Mutations in a nanobody designed against a CUB domain

An exposed valine on a β-strand marked the centre of the site, within reach of all three complementarity-determining regions (CDRs) of a 124-residue nanobody. The target was a CUB domain of human CUB and sushi domain-containing protein 1. All structures and binding outcomes were computed rather than measured, and experiments might show otherwise.

Target sequence: CGSNLRGPSGVITSPNYPVQYEDNAHCVWVITTTDPDKVIKLAFEEFELERGYDTLTVGDAGKVGDTRSVLYVLTGSSVPDLIVSMSNQMWLHLQSDDSIGSPGFKAVYQEI

Starting binder sequence: QVQLVESGGGMVQPGGSLRLSCAASGFTFSLYFMAWVRRAPGKGPEWVSTILGRSSYAYYADSVKGRFTISRDNAKNTLYLQMNSLKPEDTALYYCARADGQIRIGSTDFFDYWGQGTQVTVSS

Here is the predicted structure of the unmutated complex.
């Protein structure tokens, strides 16, 4: 699950949204702007992950999983604040554990 | 009801080590991300390290990476910070903090509860 995405805009949902993402998911999305001088604006419309068990990690350019590129780590059911990348690339990593899943998330991205 | 109580601070020479502990109560510890934040004399809060709820991942400020190790024992509701190769600039009041459902790496935003702090002093 996951994909490589390009601007200028698009929508990202967790697997099986809005029903329930699966256990032990490892989904990666990489968003690249069409204009290398622009950045990615990410806004969440819906966000429900199982607090403490499941995470959505959002990072700037670089390698997915490189802790130095991580901007935010998200869990729980509060809709996150707007996230803006510092470069022309943003990655998202949904990681679920062996717990019961939740509806997941829906986010919209736009290069600005 | 939420209580975070730090301990393990003290005075130590440069190059020394200390292990901080934070006892948590009043909430389901394993469901929350936890962090250490420090405040040096005359300075604002500085994020040190964050650990996720199931302790699979930890994040560190560049100034402490390779020297400090954050860990947690969810069965004992305890957060730890192992500090090695201590330097005078590590002198600070160290706080245990609980995250409010999101963490901005490198920031002290989004922490809803803080302990009283434990003093670490590194001097010859």
């Amino acid at each position: 699950c996951g994909s490589n995405l390009r601007g200028p805009s698009g929508v990202i949902t967790s697997p099986n949204y809005p029903v329930q993402y699966e256990d032990n998911a490892h989904c990666v999305w990489v968003i690249t702007t069409t204009d290398p001088d622009k950045v990615i604006k990410l806004a969440f419309e819906e966000f429900e992950l199982e607090r403490g068990y499941d995470t959505l990690t959002v990072g700037d350019a670089g390698k997915v999983g490189d802790t130095r590129s991580v901007l935010y780590v998200l869990t729980g059911s509060s809709v996150p604040d707007l996230i803006v990348s510092m470069s022309n690339q943003m990655w998202l990593h949904l990681q679920s554990d062996d717990s019961i899943g939740s509806p997941g998330f829906k986010a919209v991205y736009q290069e600005i | 009801q939420v209580q975070l109580v730090e301990s393990g601070g003290g005075m130590v020479q440069p190059g020394g080590s200390l292990r901080l502990s934070c006892a948590a109560s009043g909430f389901t510890f394993s469901l929350y991300f936890m962090a250490w934040v420090r405040r040096a004399p005359g300075k604002g809060p500085e994020w040190v390290s964050t650990i996720l709820g199931r302790s699979s991942y930890a994040y560190y400020a560049d100034s402490v990476k390779g020297r400090f190790t954050i860990s947690r024992d969810n069965a004992k509701n305890t957060l730890y910070l192992q500090m090695n190769s201590l330097k005078p600039e590590d002198t600070a009041l160290y706080y245990c903090a609980r995250a409010d459902g999101q963490i901005r790496i490198g920031s002290t935003d989004f922490f809803d509860y803080w302990g009283q702090g434990t003093q670490v002093t590194v001097s010859s």

Residues were numbered sequentially along each chain, not by an antibody scheme. In the starting design, the first lead, binder Gly101, Ile103 and Ile105 in CDR3 formed backbone hydrogen bonds with target Thr75, Val73 (the central valine) and Leu71, respectively. Binder Phe33 in CDR1 and Leu52 and Tyr59 in CDR2 gathered around that valine, while binder Leu31 and Tyr32 rested against target Arg51.

Due to p.Ile103Val and p.Phe110Tyr, both in CDR3, the predicted interaction was reinforced. Binder Val103 kept the backbone bond to target Val73. Binder Phe110 had only grazed target Tyr72 and Asp81, whereas Tyr110 lay against both and hydrogen-bonded to the aspartate. The added hydroxyl offered a plausible explanation, although neither mutation was tested alone. Both were carried forward.

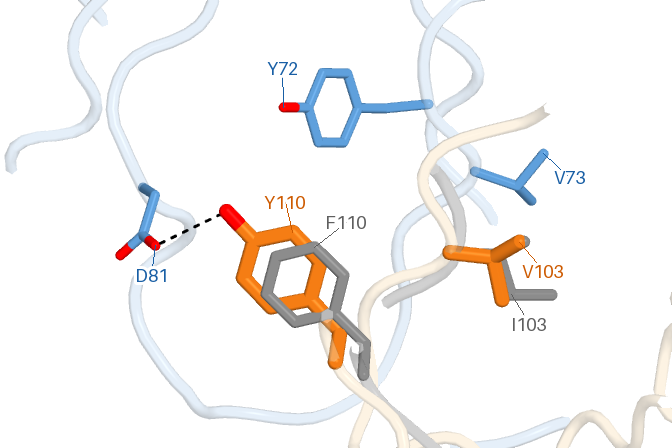
Mutations p.Ile103Val and p.Phe110Tyr, with old side chains in gray, new ones in orange and target Tyr72, Val73 and Asp81 in blue. Here and below, any dashes link polar atoms that lie close in one sampled model; the text follows the consensus of the predictions, so the two can differ.

The next change was p.Gly101Lys in CDR3, and the binder's modelled hold on the target became far looser. The lysine reached target Ser78 but gave up the glycine's backbone bond to target Thr75. Binder Gln102 and Tyr110 also lost their packing with target Pro80 and Asp81, respectively. Accommodating lysine probably disturbed the fit of the loop, and the mutation was dropped.

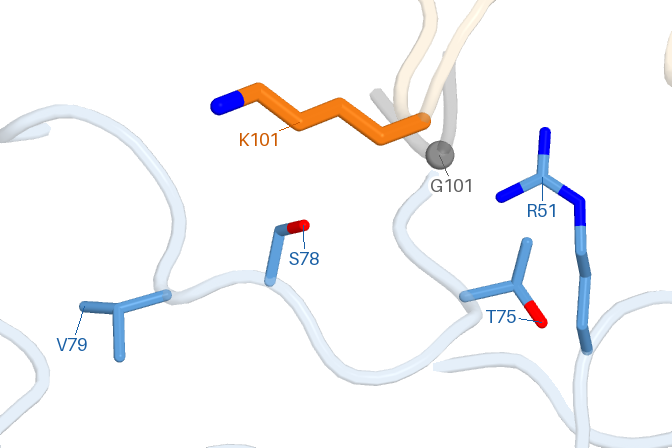
Mutation p.Gly101Lys with target Arg51, Thr75, Ser78 and Val79.

When p.Leu52Tyr in CDR2 and p.Ile105Leu in CDR3 were introduced, the verdict for predicted binding was essentially no change. Binder residue 52 left target Val73 for Gly52, Thr55 and Thr75, hydrogen-bonding to the first and last. Binder Leu105 kept its backbone bond to target Leu71 but no longer packed against it, and CDR1 lost some packing. Gains and losses may have cancelled, and the current lead was retained.

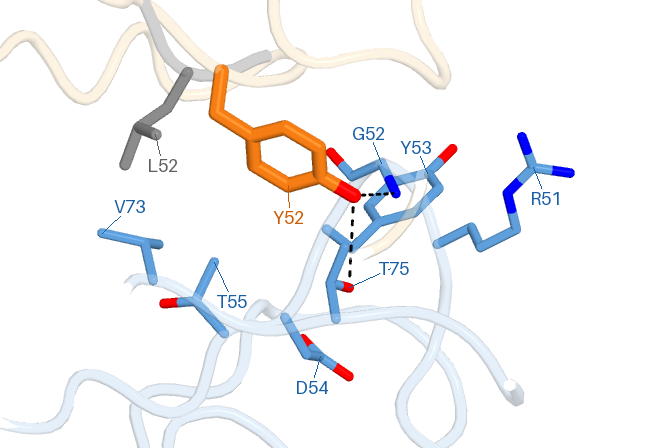
Mutation p.Leu52Tyr with target residues including Gly52, Thr55, Val73 and Thr75.

With p.Tyr32Trp in CDR1 and p.Gly101His in CDR3, computed affinity decreased relative to the current lead. Binder Trp32 leaned on target Arg51 as the tyrosine had, and binder His101 preserved the backbone bond to target Thr75 while adding contact with Ser78. These contacts did not explain the decline or assign it to either mutation. Neither was kept.

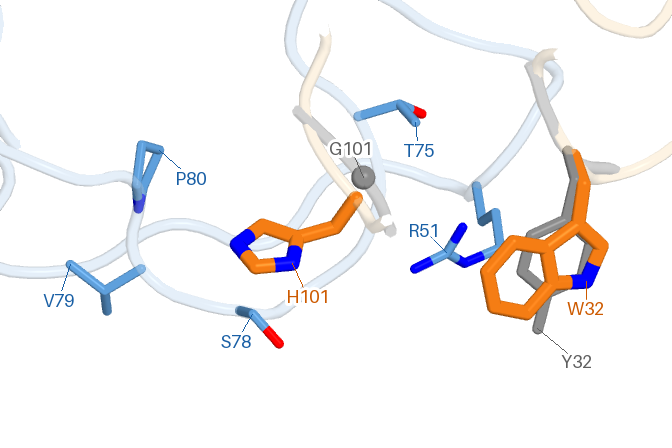
Mutations p.Tyr32Trp and p.Gly101His with target Arg51, Thr75, Ser78, Val79 and Pro80.

Carrying p.Tyr32Asp in CDR1 and p.Gln102Tyr in CDR3, the binder was predicted to engage the target less readily. Binder Asp32 replaced aromatic packing with a salt bridge to target Arg51, but binder Arg98 now lay near that same positive charge. Binder Tyr102 spread beyond target Leu74 and Pro80 onto Tyr72, Ser78 and Val79, while binder Tyr110 lost its hydrogen bond and packing with target Asp81. Either side effect could have outweighed the new contacts, and the pair was set aside.

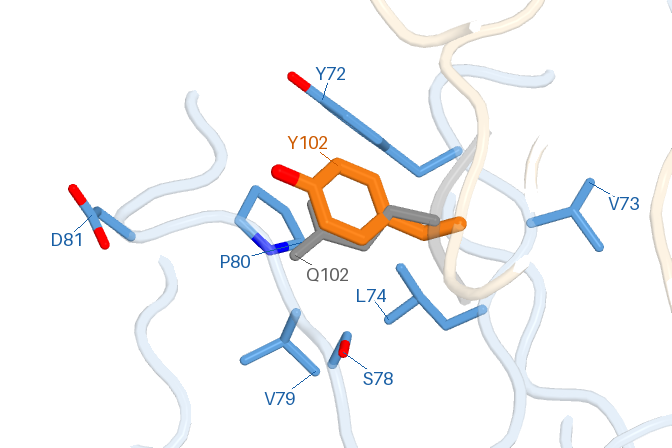
Mutation p.Gln102Tyr with target residues including Tyr72, Leu74, Pro80 and Asp81.

Benchmarked against the current lead, the CDR3 mutant with p.Arg104His and p.Tyr110Val ranked lower for predicted binding. Binder His104 maintained contact with target Tyr72 and added Leu71, but the short Val110 made no lasting contact in place of the tyrosine's with target Tyr72 and Asp81. That loss seemed the likelier cause, although the histidine could have contributed. Both mutations were discarded.

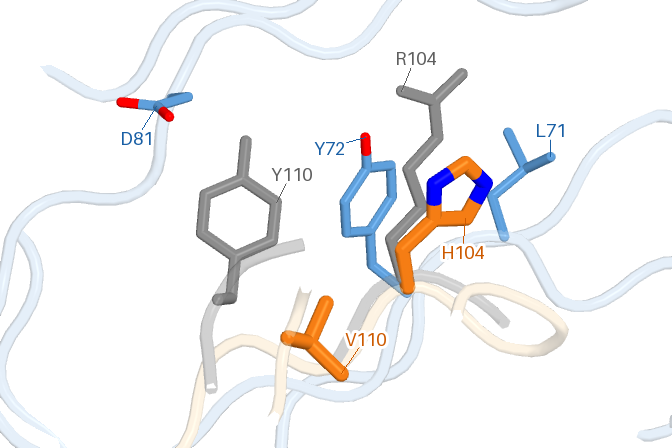
Mutations p.Arg104His and p.Tyr110Val with target Leu71, Tyr72 and Asp81.

Due to p.Gln102Glu in CDR3, the modelled interaction was undermined. The glutamate still lay against target Leu74 and Pro80, and it added contact with Tyr72 and a hydrogen bond to the Asp81 backbone. However, it brought a negative charge close to that aspartate, against which binder Tyr110 no longer packed. Repulsion was a reasonable inference, and glutamine stayed.

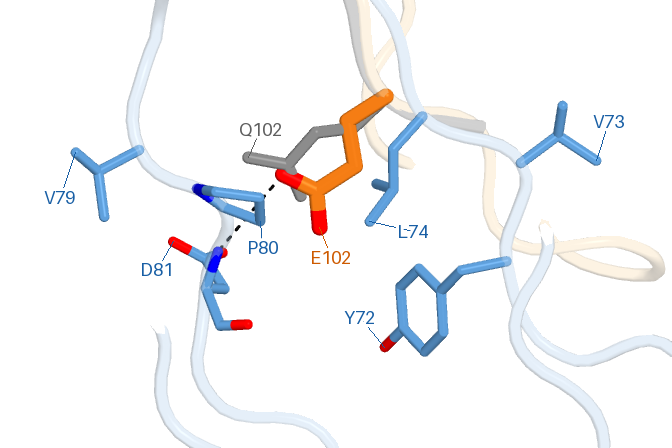
Mutation p.Gln102Glu with target residues including Tyr72, Leu74, Pro80 and Asp81.

The change p.Val103Trp in CDR3 loosened the binder's predicted hold. The tryptophan kept the backbone bond to target Val73 and added packing there, while binder Tyr110 gained a hydrogen bond to target Tyr72 and lost packing with Asp81. The bulky ring may have shifted the loop, although the contacts gave no clear cause. Valine was retained.

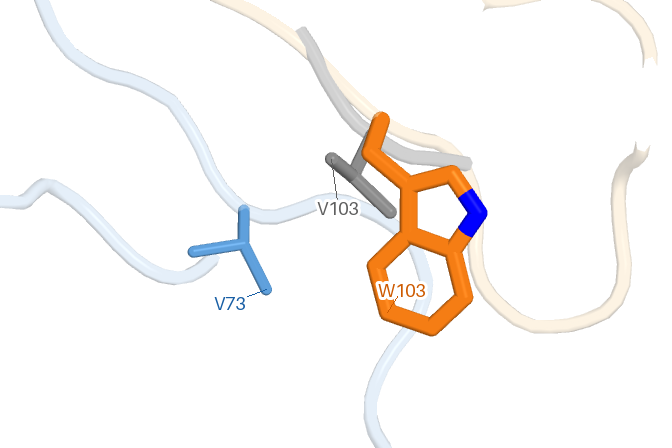
Mutation p.Val103Trp with target Val73.

When p.Ile105Tyr was introduced into CDR3, the verdict for computed binding was severe impairment. The tyrosine preserved the isoleucine's contacts with target Val70 and Leu71, including the backbone bond, and also reached Thr67. Binder Gln102 lost its packing with target Pro80, which hardly accounted for so large an effect. An aliphatic side chain may have suited this hydrophobic patch better than a large ring with a polar tip, and isoleucine stayed.

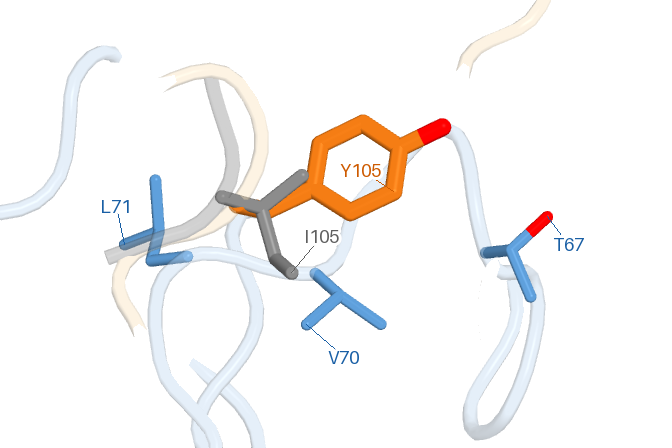
Mutation p.Ile105Tyr with target Thr67, Val70 and Leu71.

With p.Gly53Pro in CDR2, predicted affinity increased relative to the current lead. The binder's glycine had scarcely reached target Gly52, whereas the proline ring settled against it, as did binder Arg54. Binder Tyr32 gained a hydrogen bond to target Arg51 and binder Val103 packed against target Val73, although some packing with target Tyr53, Thr55 and Pro80 disappeared. Proline probably supplied a close-fitting surface while restricting the loop's backbone. This mutant became the current lead.

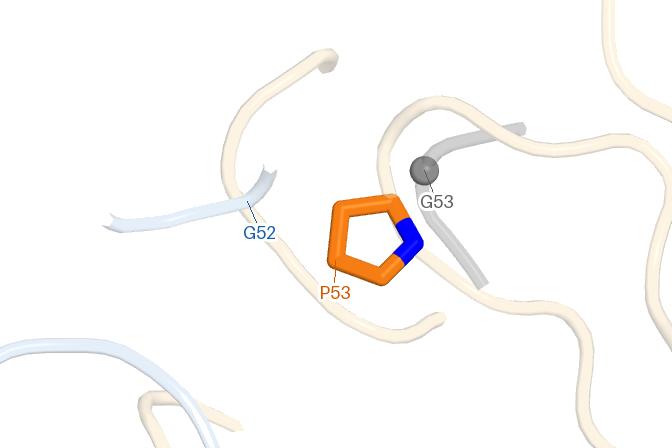
Mutation p.Gly53Pro with target Gly52.

Carrying p.Asp109Glu in CDR3, the binder was expected to engage the target much as before. The aspartate had made no persistent contact, and the longer glutamate merely brought its charge nearer target Asp81. Any repulsion was apparently too weak to matter at this position. The mutation was not adopted.

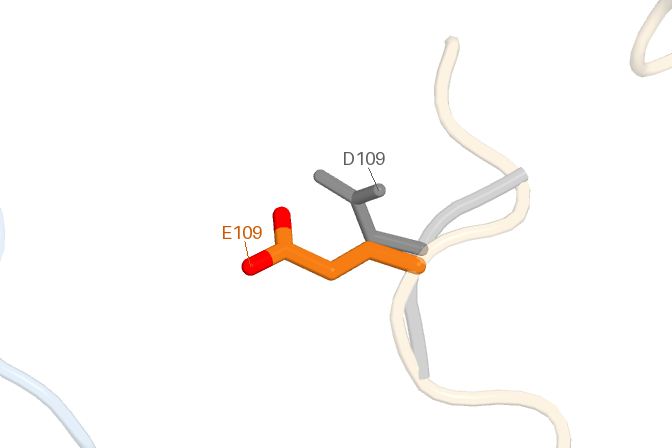
Mutation p.Asp109Glu, with no target residue near enough to be drawn.

Benchmarked against the current lead, the CDR2 mutant p.Pro53Asn ranked lower for modelled binding. The asparagine still touched target Gly52 and even hydrogen-bonded to its backbone. However, binder Arg54 lost its packing with target Gly52 and Tyr53, and binder Tyr32 lost its hydrogen bond to target Arg51. This suggested that proline helped by positioning its neighbours, and it was kept.

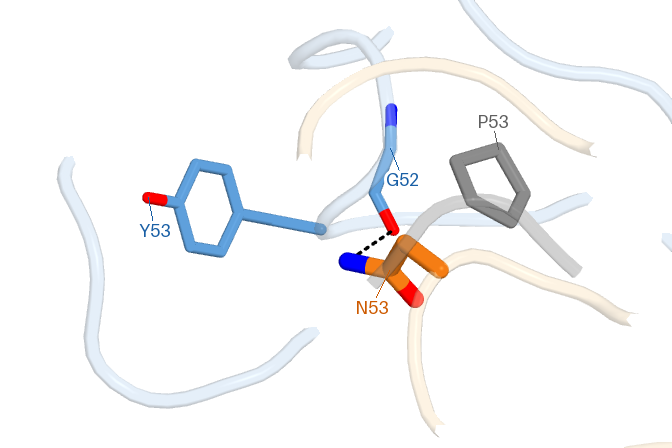
Mutation p.Pro53Asn with target Gly52 and Tyr53.

Due to p.Leu52Asn in CDR2, the computed interaction was undermined. The leucine had rested against target Val73, but the polar asparagine found no stable partner. Binder Ile105 also lost contact with that valine, and the hydrogen bond between binder Tyr32 and target Arg51 disappeared. Packing regained elsewhere apparently did not make up for these losses, and leucine remained.

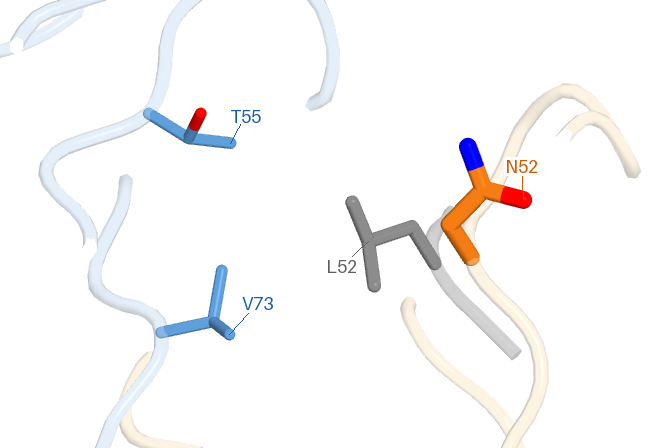
Mutation p.Leu52Asn with target Thr55 and Val73.

The change p.Tyr57Ile in CDR2 left the predicted hold neither appreciably tighter nor looser. Binder Tyr57 had hydrogen-bonded to target Gln95 in the starting design but had no consistent contact in the current lead, and isoleucine only brushed that glutamine. The position appeared peripheral, and the mutation was not carried forward.

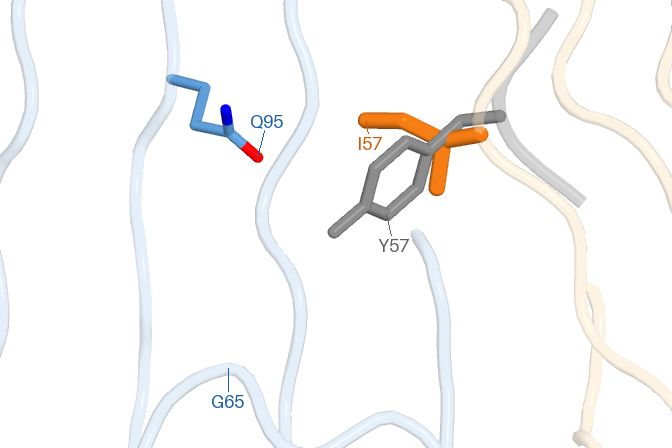
Mutation p.Tyr57Ile with target Gly65 and Gln95.

When p.Arg54Met was introduced into CDR2, the verdict for modelled binding was little or no change. Methionine lay against target Gly52 and Tyr53 just as arginine had. In this background, a long side chain thus seemed sufficient without the positive charge. The current lead was unchanged.

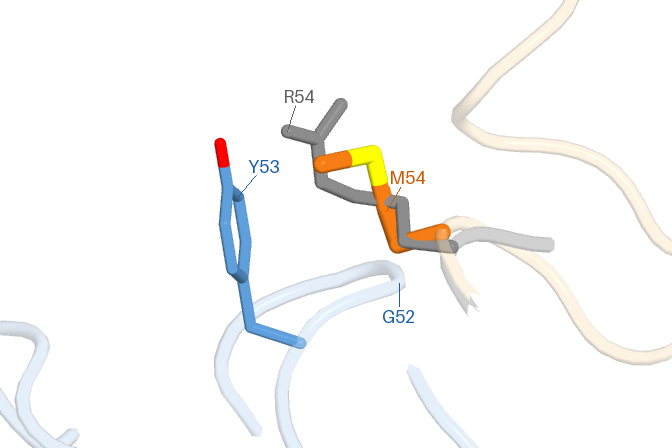
Mutation p.Arg54Met with target Gly52 and Tyr53.

With p.Ser56Pro in CDR2, predicted affinity roughly matched that of the current lead. Neither residue made sustained contact with the target, so restricting the backbone here appeared to offer no advantage. Serine was retained.

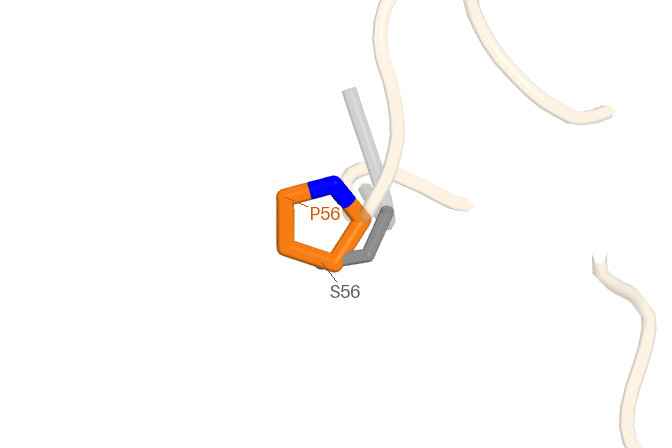
Mutation p.Ser56Pro, with no target residue near enough to be drawn.

Carrying p.Gly101Gln in CDR3, the binder was predicted to engage the target about as readily as before. The glutamine preserved the backbone bond to target Thr75, touched Gly76 and hydrogen-bonded to Ser77 and Ser78. Glycine was therefore not essential in this background, but the new polar bonds may only have repaid the cost of displacing water. The mutation was not adopted.

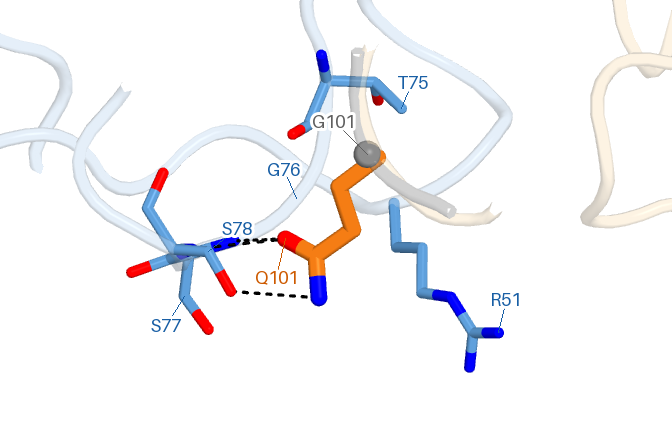
Mutation p.Gly101Gln with target Arg51, Thr75, Gly76, Ser77 and Ser78.

The best design overall combined p.Gly53Pro, p.Ile103Val and p.Phe110Tyr. It ranked far above the starting design for predicted binding, and its interface was modelled with confidence.

Final binder sequence: QVQLVESGGGMVQPGGSLRLSCAASGFTFSLYFMAWVRRAPGKGPEWVSTILPRSSYAYYADSVKGRFTISRDNAKNTLYLQMNSLKPEDTALYYCARADGQVRIGSTDYFDYWGQGTQVTVSS

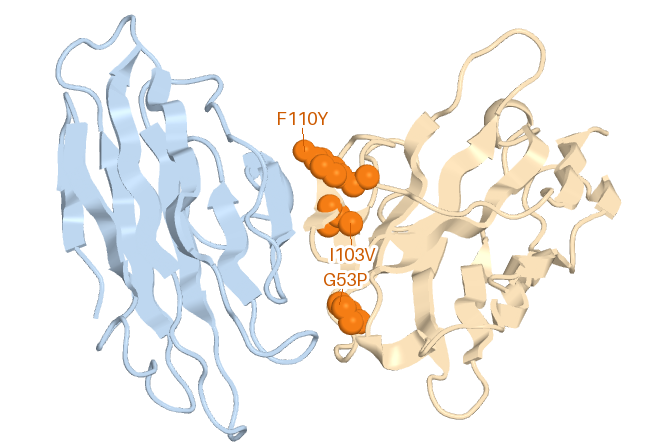
The whole final complex, with the target in pale blue, the binder in pale orange and side chains that differ from the start as orange spheres.

Taken together, the predictions favored a binder whose residues 101, 103 and 105 paired through their backbones with target Thr75, Val73 and Leu71. Glycine or glutamine served at 101, valine at 103 and isoleucine at 105, with binder Phe33, Leu52 and Tyr59 completing a hydrophobic cluster around target Val73. On one flank, the preferred arrangement placed binder Pro53 against target Gly52, a long side chain at binder position 54, and binder Tyr32 and Asp100 in a hydrogen bond and a salt bridge, respectively, with target Arg51. On the other, it kept a neutral glutamine at binder position 102 and a tyrosine at 110 that reached target Tyr72 and Asp81, although support for that tyrosine came only from double mutants.

The predictions disfavored large aromatic residues at binder positions 103 and 105, lysine at 101, a negative charge at 102 and asparagine at 52 or 53. Extra contacts alone were a poor guide, and the favored side chains were those that fitted while leaving the backbone pairing and the hydrophobic centre intact.